Fitting an antibody Fv to a DUF4362 domain-containing protein

The chemical problem at this site on a DUF4362 domain-containing protein from Desulfitobacteriaceae is that its strands carry aromatic and aliphatic side chains among charged ones. A binder has to cover the greasy parts without leaving buried charges or backbone polar groups unpaired.

Target: MSLTACSALFPYYSSNKAIENGDVVVSGSKIYNIDKLDKFIDSINRGEKTKVQIDKYNIKNNPAMYIIEFDGKLLSYSFARPSDDDSKDILAGVNPEIEKASREENEDGINYYLTDNRGVKTCIFTVPK

Starting Fv: VH: QVQLQESGPGLVKPSQTLSLTCTVSAYPIHFLYLENWIRQHPGKGLEWIGYIFPFGKPKYNPSLKSRVTISRDTSKNQFSLKLSSVTAADTAVYYCARMDVFDFEDSWGQGTTLTVSS VL: DIQMTQSPSSLSASVGDRVTITCRASQNIGYNVAWYQQKPGKVPKPLIYSASDLESGVPSRFSGSGSGTDFTLTISSLQPEDVATYFCHQFSLQSWTFGAGTKLELK

Predicted complex (target, then binder):
């Protein structure tokens, strides 16, 4: 059994694969699957368990991956880069209680917000014009 | 453009707690960014103090961990540094900086000089 | 704890010279390295991120290379305005560290 010649045993996460999987993908100036972020916002406002992954590809076509999960009350999130084993724990241990989500369109673009149980509003993504 | 500005007392006596605040303007608090404190001793290089993320626990330089607290007030677009039990060795220019977790691009404040003198 | 060993600590060169500054990480950090330029009395300015990617507005005579543990900042043809101190910076999740700096002066 040889593992070195079989690409199926050594996965990499291309931007095309990410788009097919339904991730929100940022590559250059293009954003793919933004409707998945809209769905994520809607699910939070209905109190429903939901998850979104946001992948940004650099000029070397390497991703940085940001995963946001909502369990119906608490948010959890993680950050990962496939080439950086240490990156996955950068956000661990923080689980804010989220009461609502919103999007706001202005002259600079569309901003996506989460509002916690203290009323604090945090931007999670910006779609520029 | 995001802009960061440090503020603090300028002069602190030995054994007191240093307290600095960084105000972020022109761009909202965004959880794809890490908010950092960095210092530079006179004529020396840069020393990372720690960072905090939007909903996260802070992470500190191990050499300072026992004396440092970093906190955030997102309603004011501010984050703060407290360094306890200061000595003359803590005299430095203190910078706040924001780093994009995707690209590691960053923006720095102008720095504020903090002198520890009796 | 990741150490960044930067060399040389100082360097004199003439206009037009090729200048090379190195950093070595105490363990594999992929390409999680940035380079900064700092002029006297000024805030550090980023030049290079992700080991080799130029920041916007940085002249093309600056380049970065390396991955893993060995990293290099190169100025292909030194200009007078490049007189500064240069720092490498590693970004990994355990701690962030800076190299000690390289003071670059004109001959």

All structures and binding changes here were computed, with nothing measured at the bench. Numbering is sequential along each chain. Binder residues are marked VH or VL, and unmarked residues are the target's. Each variant was built on and compared with the template, meaning the best design up to that point.

Variant 1. VH F55I changed a CDR-H2 phenylalanine that lay against L75, Y77, P96 and T122. The model suggested little effect on recognition, so the template stood. Isoleucine touched Y77 and N95 and made a backbone hydrogen bond to Y77, which may have offset the lost ring contacts.

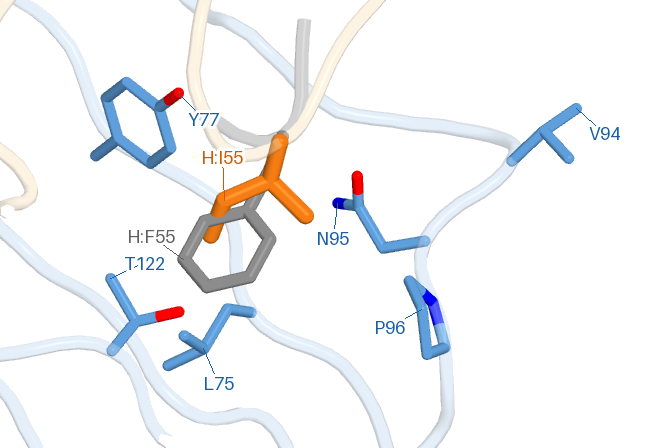
VH F55I near target L75, Y77, N95 and P96, with the old side chain gray, the new one orange and target residues blue. Here and below, any dashes link polar atoms that lie close in one sampled model; a bond that most other predictions lack is treated as absent in the text.

Variant 2. VH F55M replaced the same ring, beside L75, Y77, P96 and T122, with a flexible chain. This made for an essentially unchanged binder in the prediction and was not kept. Methionine still reached all but P96, suggesting that aromaticity was dispensable here.

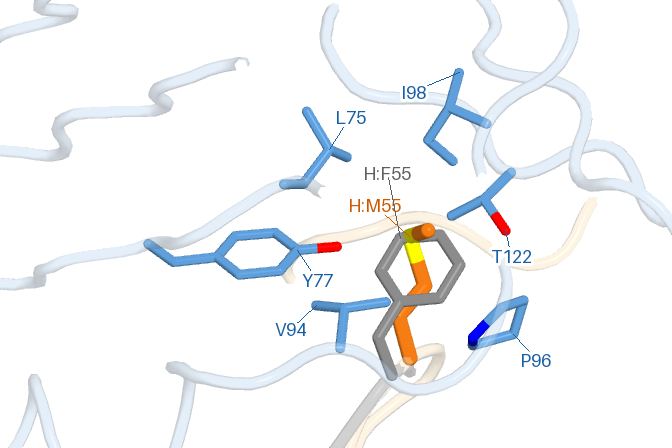
VH F55M with target L75, Y77, P96 and T122.

Variant 3. VH F55G removed that side chain from the L75 and Y77 patch altogether. If tested, it should come out far ahead of the starting design, and it became the template. The pose shifted, the glycine backbone hydrogen-bonded to that of V94, and VH F31 left I68 for L75, N95 and L114. The VH D100 salt bridge to K56 and the VL S52 hydrogen bond to K60 were lost. Glycine probably allowed a close backbone approach that all three bulky residues had obstructed.

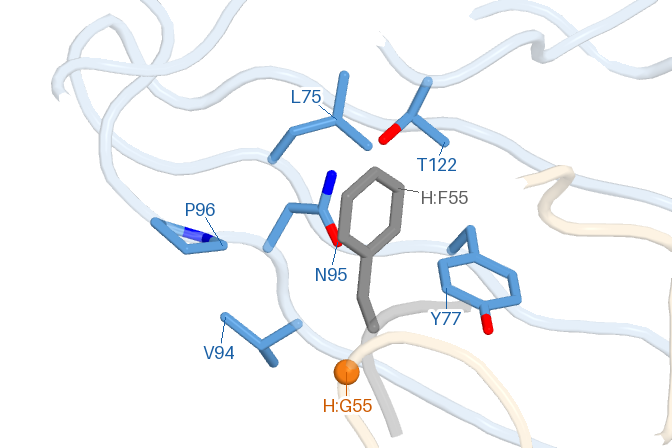
VH F55G with target L75, Y77, V94 and N95.

Variant 4. VL Q94F changed a CDR-L3 glutamine that hydrogen-bonded to the I90 backbone. The model suggested that this greatly hindered recognition, and it was dropped. Phenylalanine rested against D89, and VL L93 lost touch with R81. Trading a satisfied hydrogen bond for a ring beside a carboxylate was the likely cost.

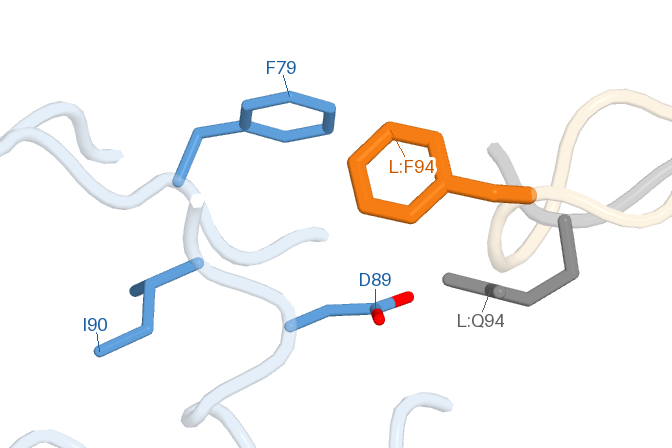
VL Q94F with target F79, D89 and I90.

Variant 5. VH F102L shrank a CDR-H3 residue nestled among I54, K56, Y66, F79 and F125. The result was a much worse predicted binder, so phenylalanine stayed. Leucine touched K56, A64 and Y66 but missed I54, F79 and F125, apparently lacking the breadth to span this hydrophobic patch.

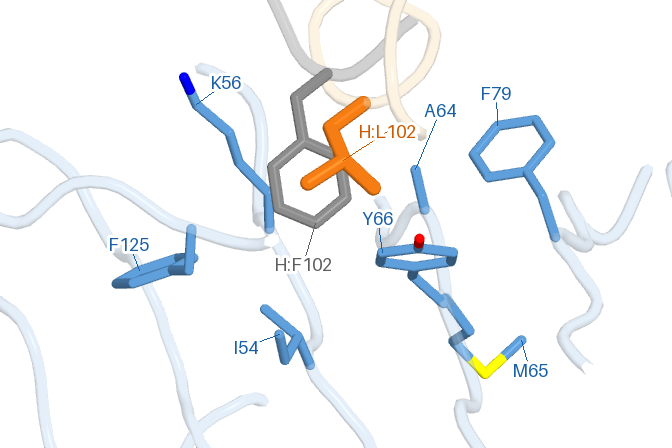
VH F102L with target I54, K56, Y66, F79 and F125.

Variant 6. VH F104Q changed a CDR-H3 ring that only grazed R81. It would be expected to finish level with the template, which was retained. Glutamine just brushed N58, and with so little contact from either residue, the chemistry here probably mattered little.

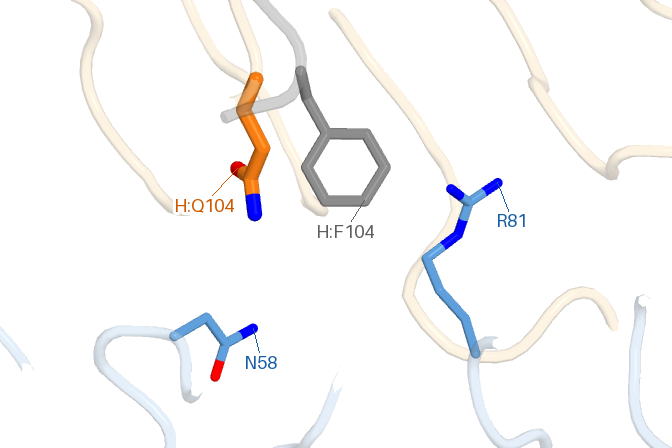
VH F104Q with target N58 and R81.

Variant 7. VH F31I changed the CDR-H1 ring surrounded by L75, Y77, N95, L114, T122 and I124. Modelling pointed to far poorer recognition, and the change was discarded. Isoleucine contacted Y66, Y77 and I124 and made a backbone hydrogen bond with C123. The smaller, branched side chain presumably filled the space less well.

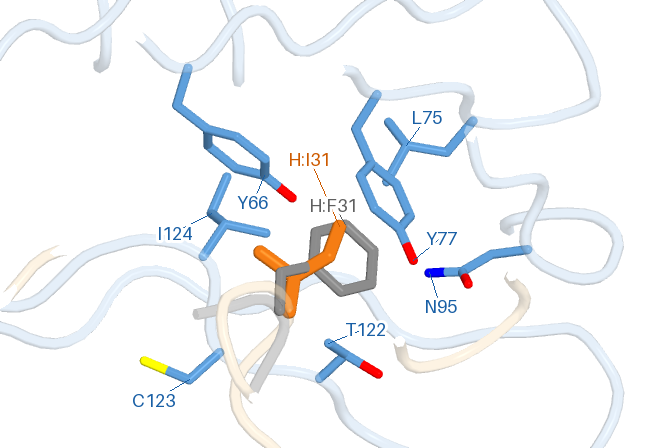
VH F31I with target Y66, L75, Y77, C123 and I124.

Variant 8. VH K59R changed a CDR-H2 lysine in marginal contact with L91. This made for much the same binder computationally, and lysine stayed. Arginine hydrogen-bonded to the I90 backbone while VL Q94 lost its own bond there, so one partner seems simply to have replaced another.

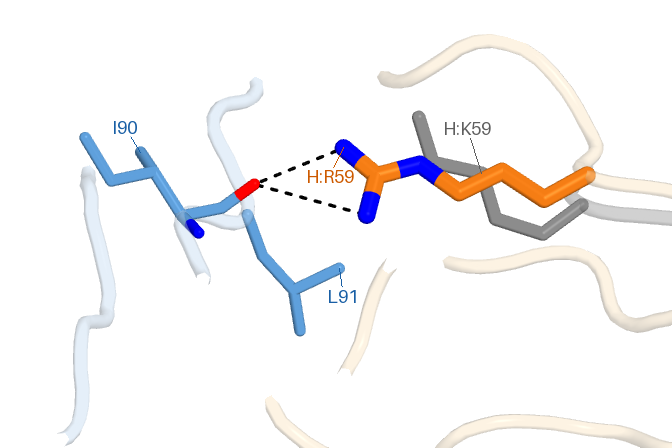
VH K59R with target I90 and L91.

Variant 9. VL L93P changed a CDR-L3 leucine that touched F79, R81, D89, I90 and L91 and made a backbone hydrogen bond to D89. In a test it should fall far behind the template, so it was set aside. Proline kept only packing against D89 and L91, and the VH G55 bond to V94 disappeared. Its rigid ring and missing amide hydrogen probably disturbed how the loop sat.

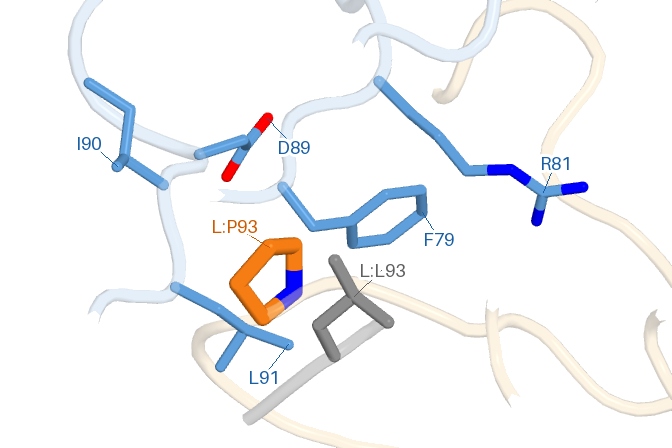
VL L93P with target F79, R81, D89, I90 and L91.

Variant 10. VL S92Y enlarged a CDR-L3 serine that lightly touched R81 and D89. The model suggested severely hindered recognition, and serine stayed. The variant could not be placed reliably, so no contacts explain the result, though crowding is plausible.

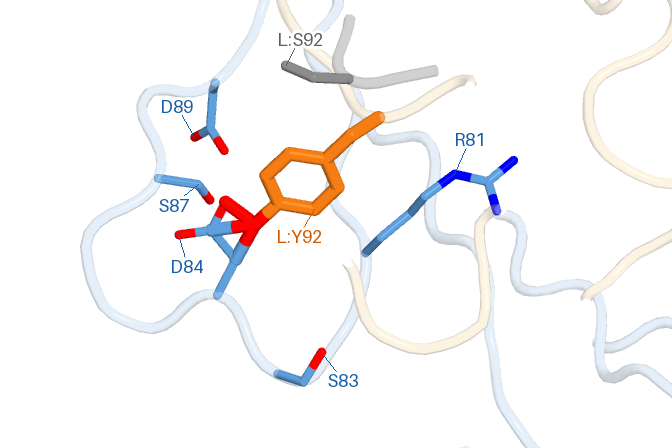
VL S92Y with target R81, D84 and D89.

Variant 11. VL L93V shortened the leucine that spanned F79, R81 and D89 through L91. It made for a far worse predicted binder and was dropped. Valine kept F79 but otherwise turned to D84, through packing and a backbone hydrogen bond, and the VH G55 bond to V94 was again lost. Hydrophobicity without leucine's reach and shape appeared insufficient.

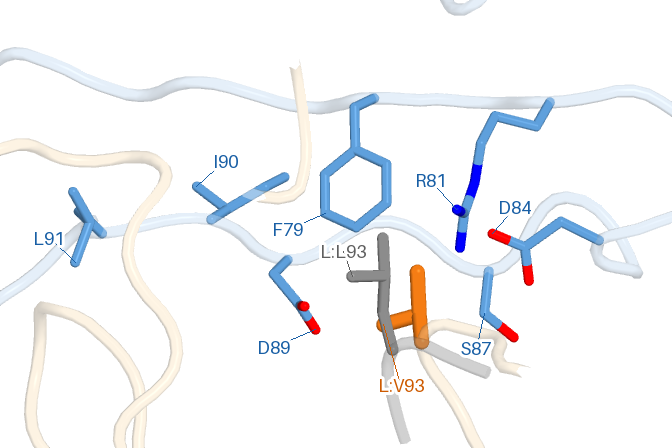
VL L93V with target F79, D84, D89 and L91.

Variant 12. VH L32D put a charge in place of a CDR-H1 leucine lying against Y66 and F79. If tested, it should come out ahead, and VH L32D/F55G became the template. Aspartate formed a salt bridge with K56 and a hydrogen bond with Y66. Nearby, VH H30 gained a hydrogen bond to T126, while VH F31 traded L75, N95 and L114 for I68 and a backbone bond to Y66. The carboxylate probably helped by satisfying both the tyrosine and a lysine that had lost its earlier salt bridge.

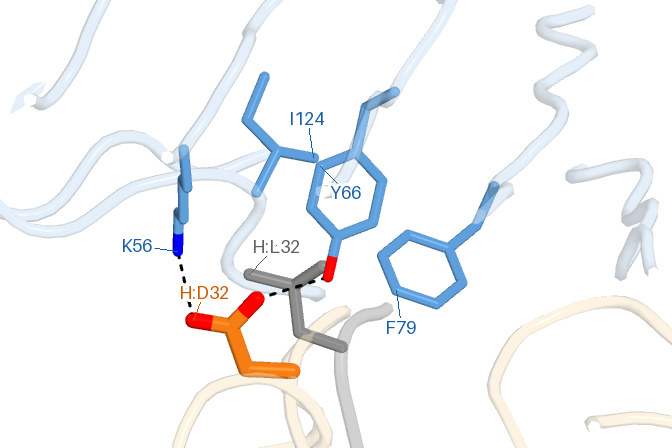
VH L32D with target K56, Y66 and F79.

Variant 13. VL L93K introduced a positive charge where leucine still contacted F79, R81, D89, I90 and L91. Modelled recognition suffered greatly, and leucine stayed. The pose shifted and lysine touched only D89, without a salt bridge. Its charged tip was probably a poor match for the nonpolar residues and R81.

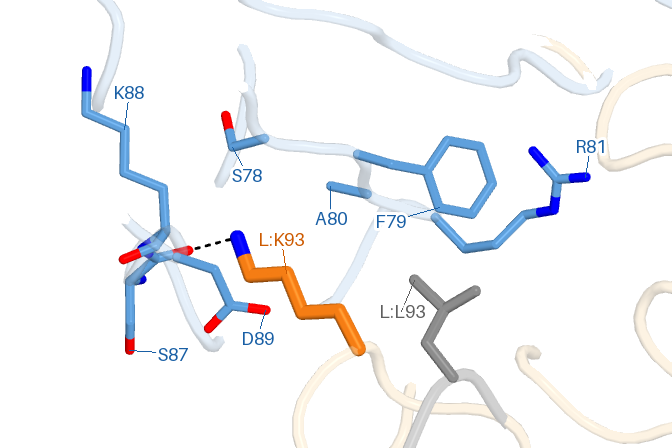
VL L93K with target F79, R81 and D89.

Variant 14. VL S50A removed the hydroxyl from a CDR-L2 serine at the fringe of N58 and K60. Predicted binding was about unchanged, and the template stood. Alanine skimmed K60, and VH V101 gained a backbone hydrogen bond to R81. The hydroxyl seemed to contribute little.

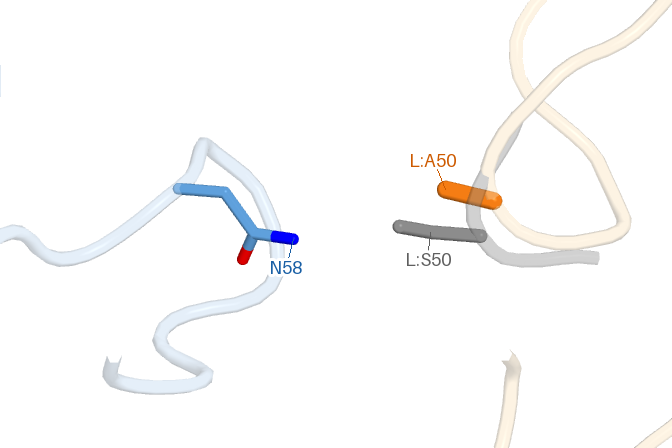
VL S50A with target N58.

Variant 15. VH F31I was made on the current template, where the ring contacted Y66, I68, Y77, T122 and I124, and its backbone bonded to Y66 and C123. It would be expected to trail the template and was not kept. Isoleucine preserved the C123 bond but lost I68, T122 and the Y66 hydrogen bond, again suggesting that the larger ring fitted better.

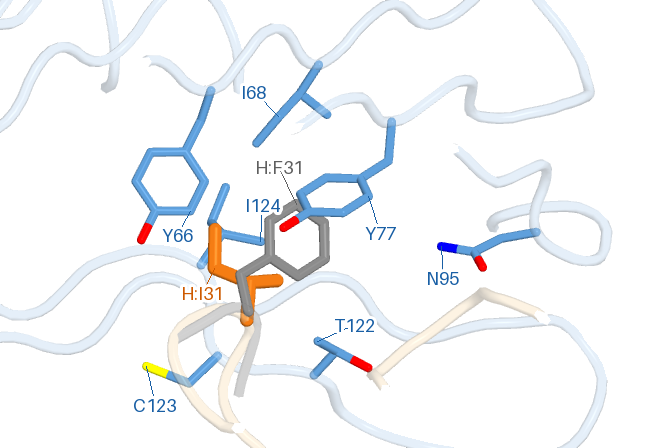
VH F31I with target Y66, I68, Y77, T122 and I124.

Variant 16. VH H30R changed a CDR-H1 histidine that sat against C123 and hydrogen-bonded to T126. The model suggested much weaker recognition, so histidine stayed. Arginine kept both contacts, but VH D32 lost its bonds to K56 and Y66. The long cationic side chain may have drawn that aspartate away or shifted the loop.

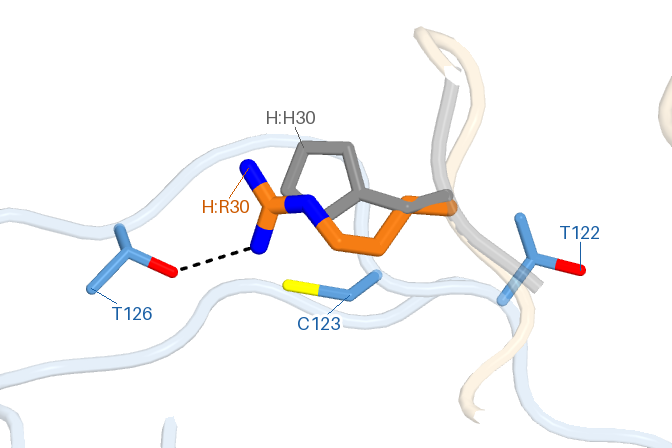
VH H30R with target T122, C123 and T126.

The best design overall was VH L32D/F55G with VL unchanged, predicted to bind far better than the start and with a confidently modelled interface.

Final Fv: VH: QVQLQESGPGLVKPSQTLSLTCTVSAYPIHFDYLENWIRQHPGKGLEWIGYIFPGGKPKYNPSLKSRVTISRDTSKNQFSLKLSSVTAADTAVYYCARMDVFDFEDSWGQGTTLTVSS VL: DIQMTQSPSSLSASVGDRVTITCRASQNIGYNVAWYQQKPGKVPKPLIYSASDLESGVPSRFSGSGSGTDFTLTISSLQPEDVATYFCHQFSLQSWTFGAGTKLELK

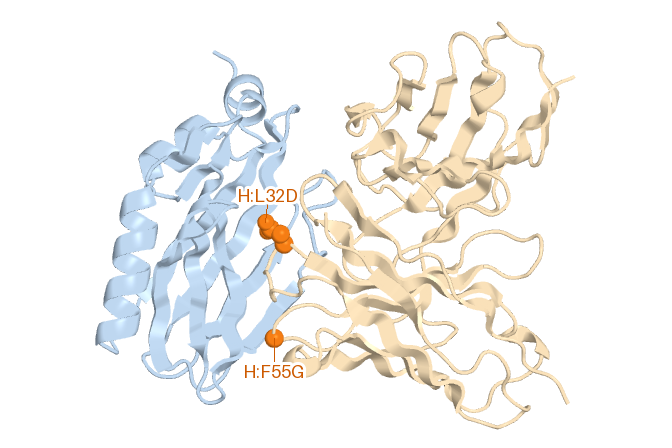
The final complex, with the target pale blue, the binder pale orange and the VH L32D/F55G changes as orange spheres.

For this target, the predictions favor three well-fitted hydrophobic side chains: phenylalanine at VH 31 against Y66, I68, Y77 and I124, phenylalanine at VH 102 beside K56, and leucine at VL 93 across F79, I90 and L91. Around them they favor specific polar pairing, with aspartate at VH 32 for K56 and Y66, histidine at VH 30 by C123 and T126, glutamine at VL 94 for the I90 backbone, and glycine at VH 55 to bring the main chain up to V94. VH 59, VH 104 and VL 50 each tolerated the one change tried. The predictions argue against smaller aliphatic residues at VH 31 or VH 102, proline, valine or lysine at VL 93, aromatic rings at VL 92 or VL 94, arginine at VH 30, and bulk at VH 55.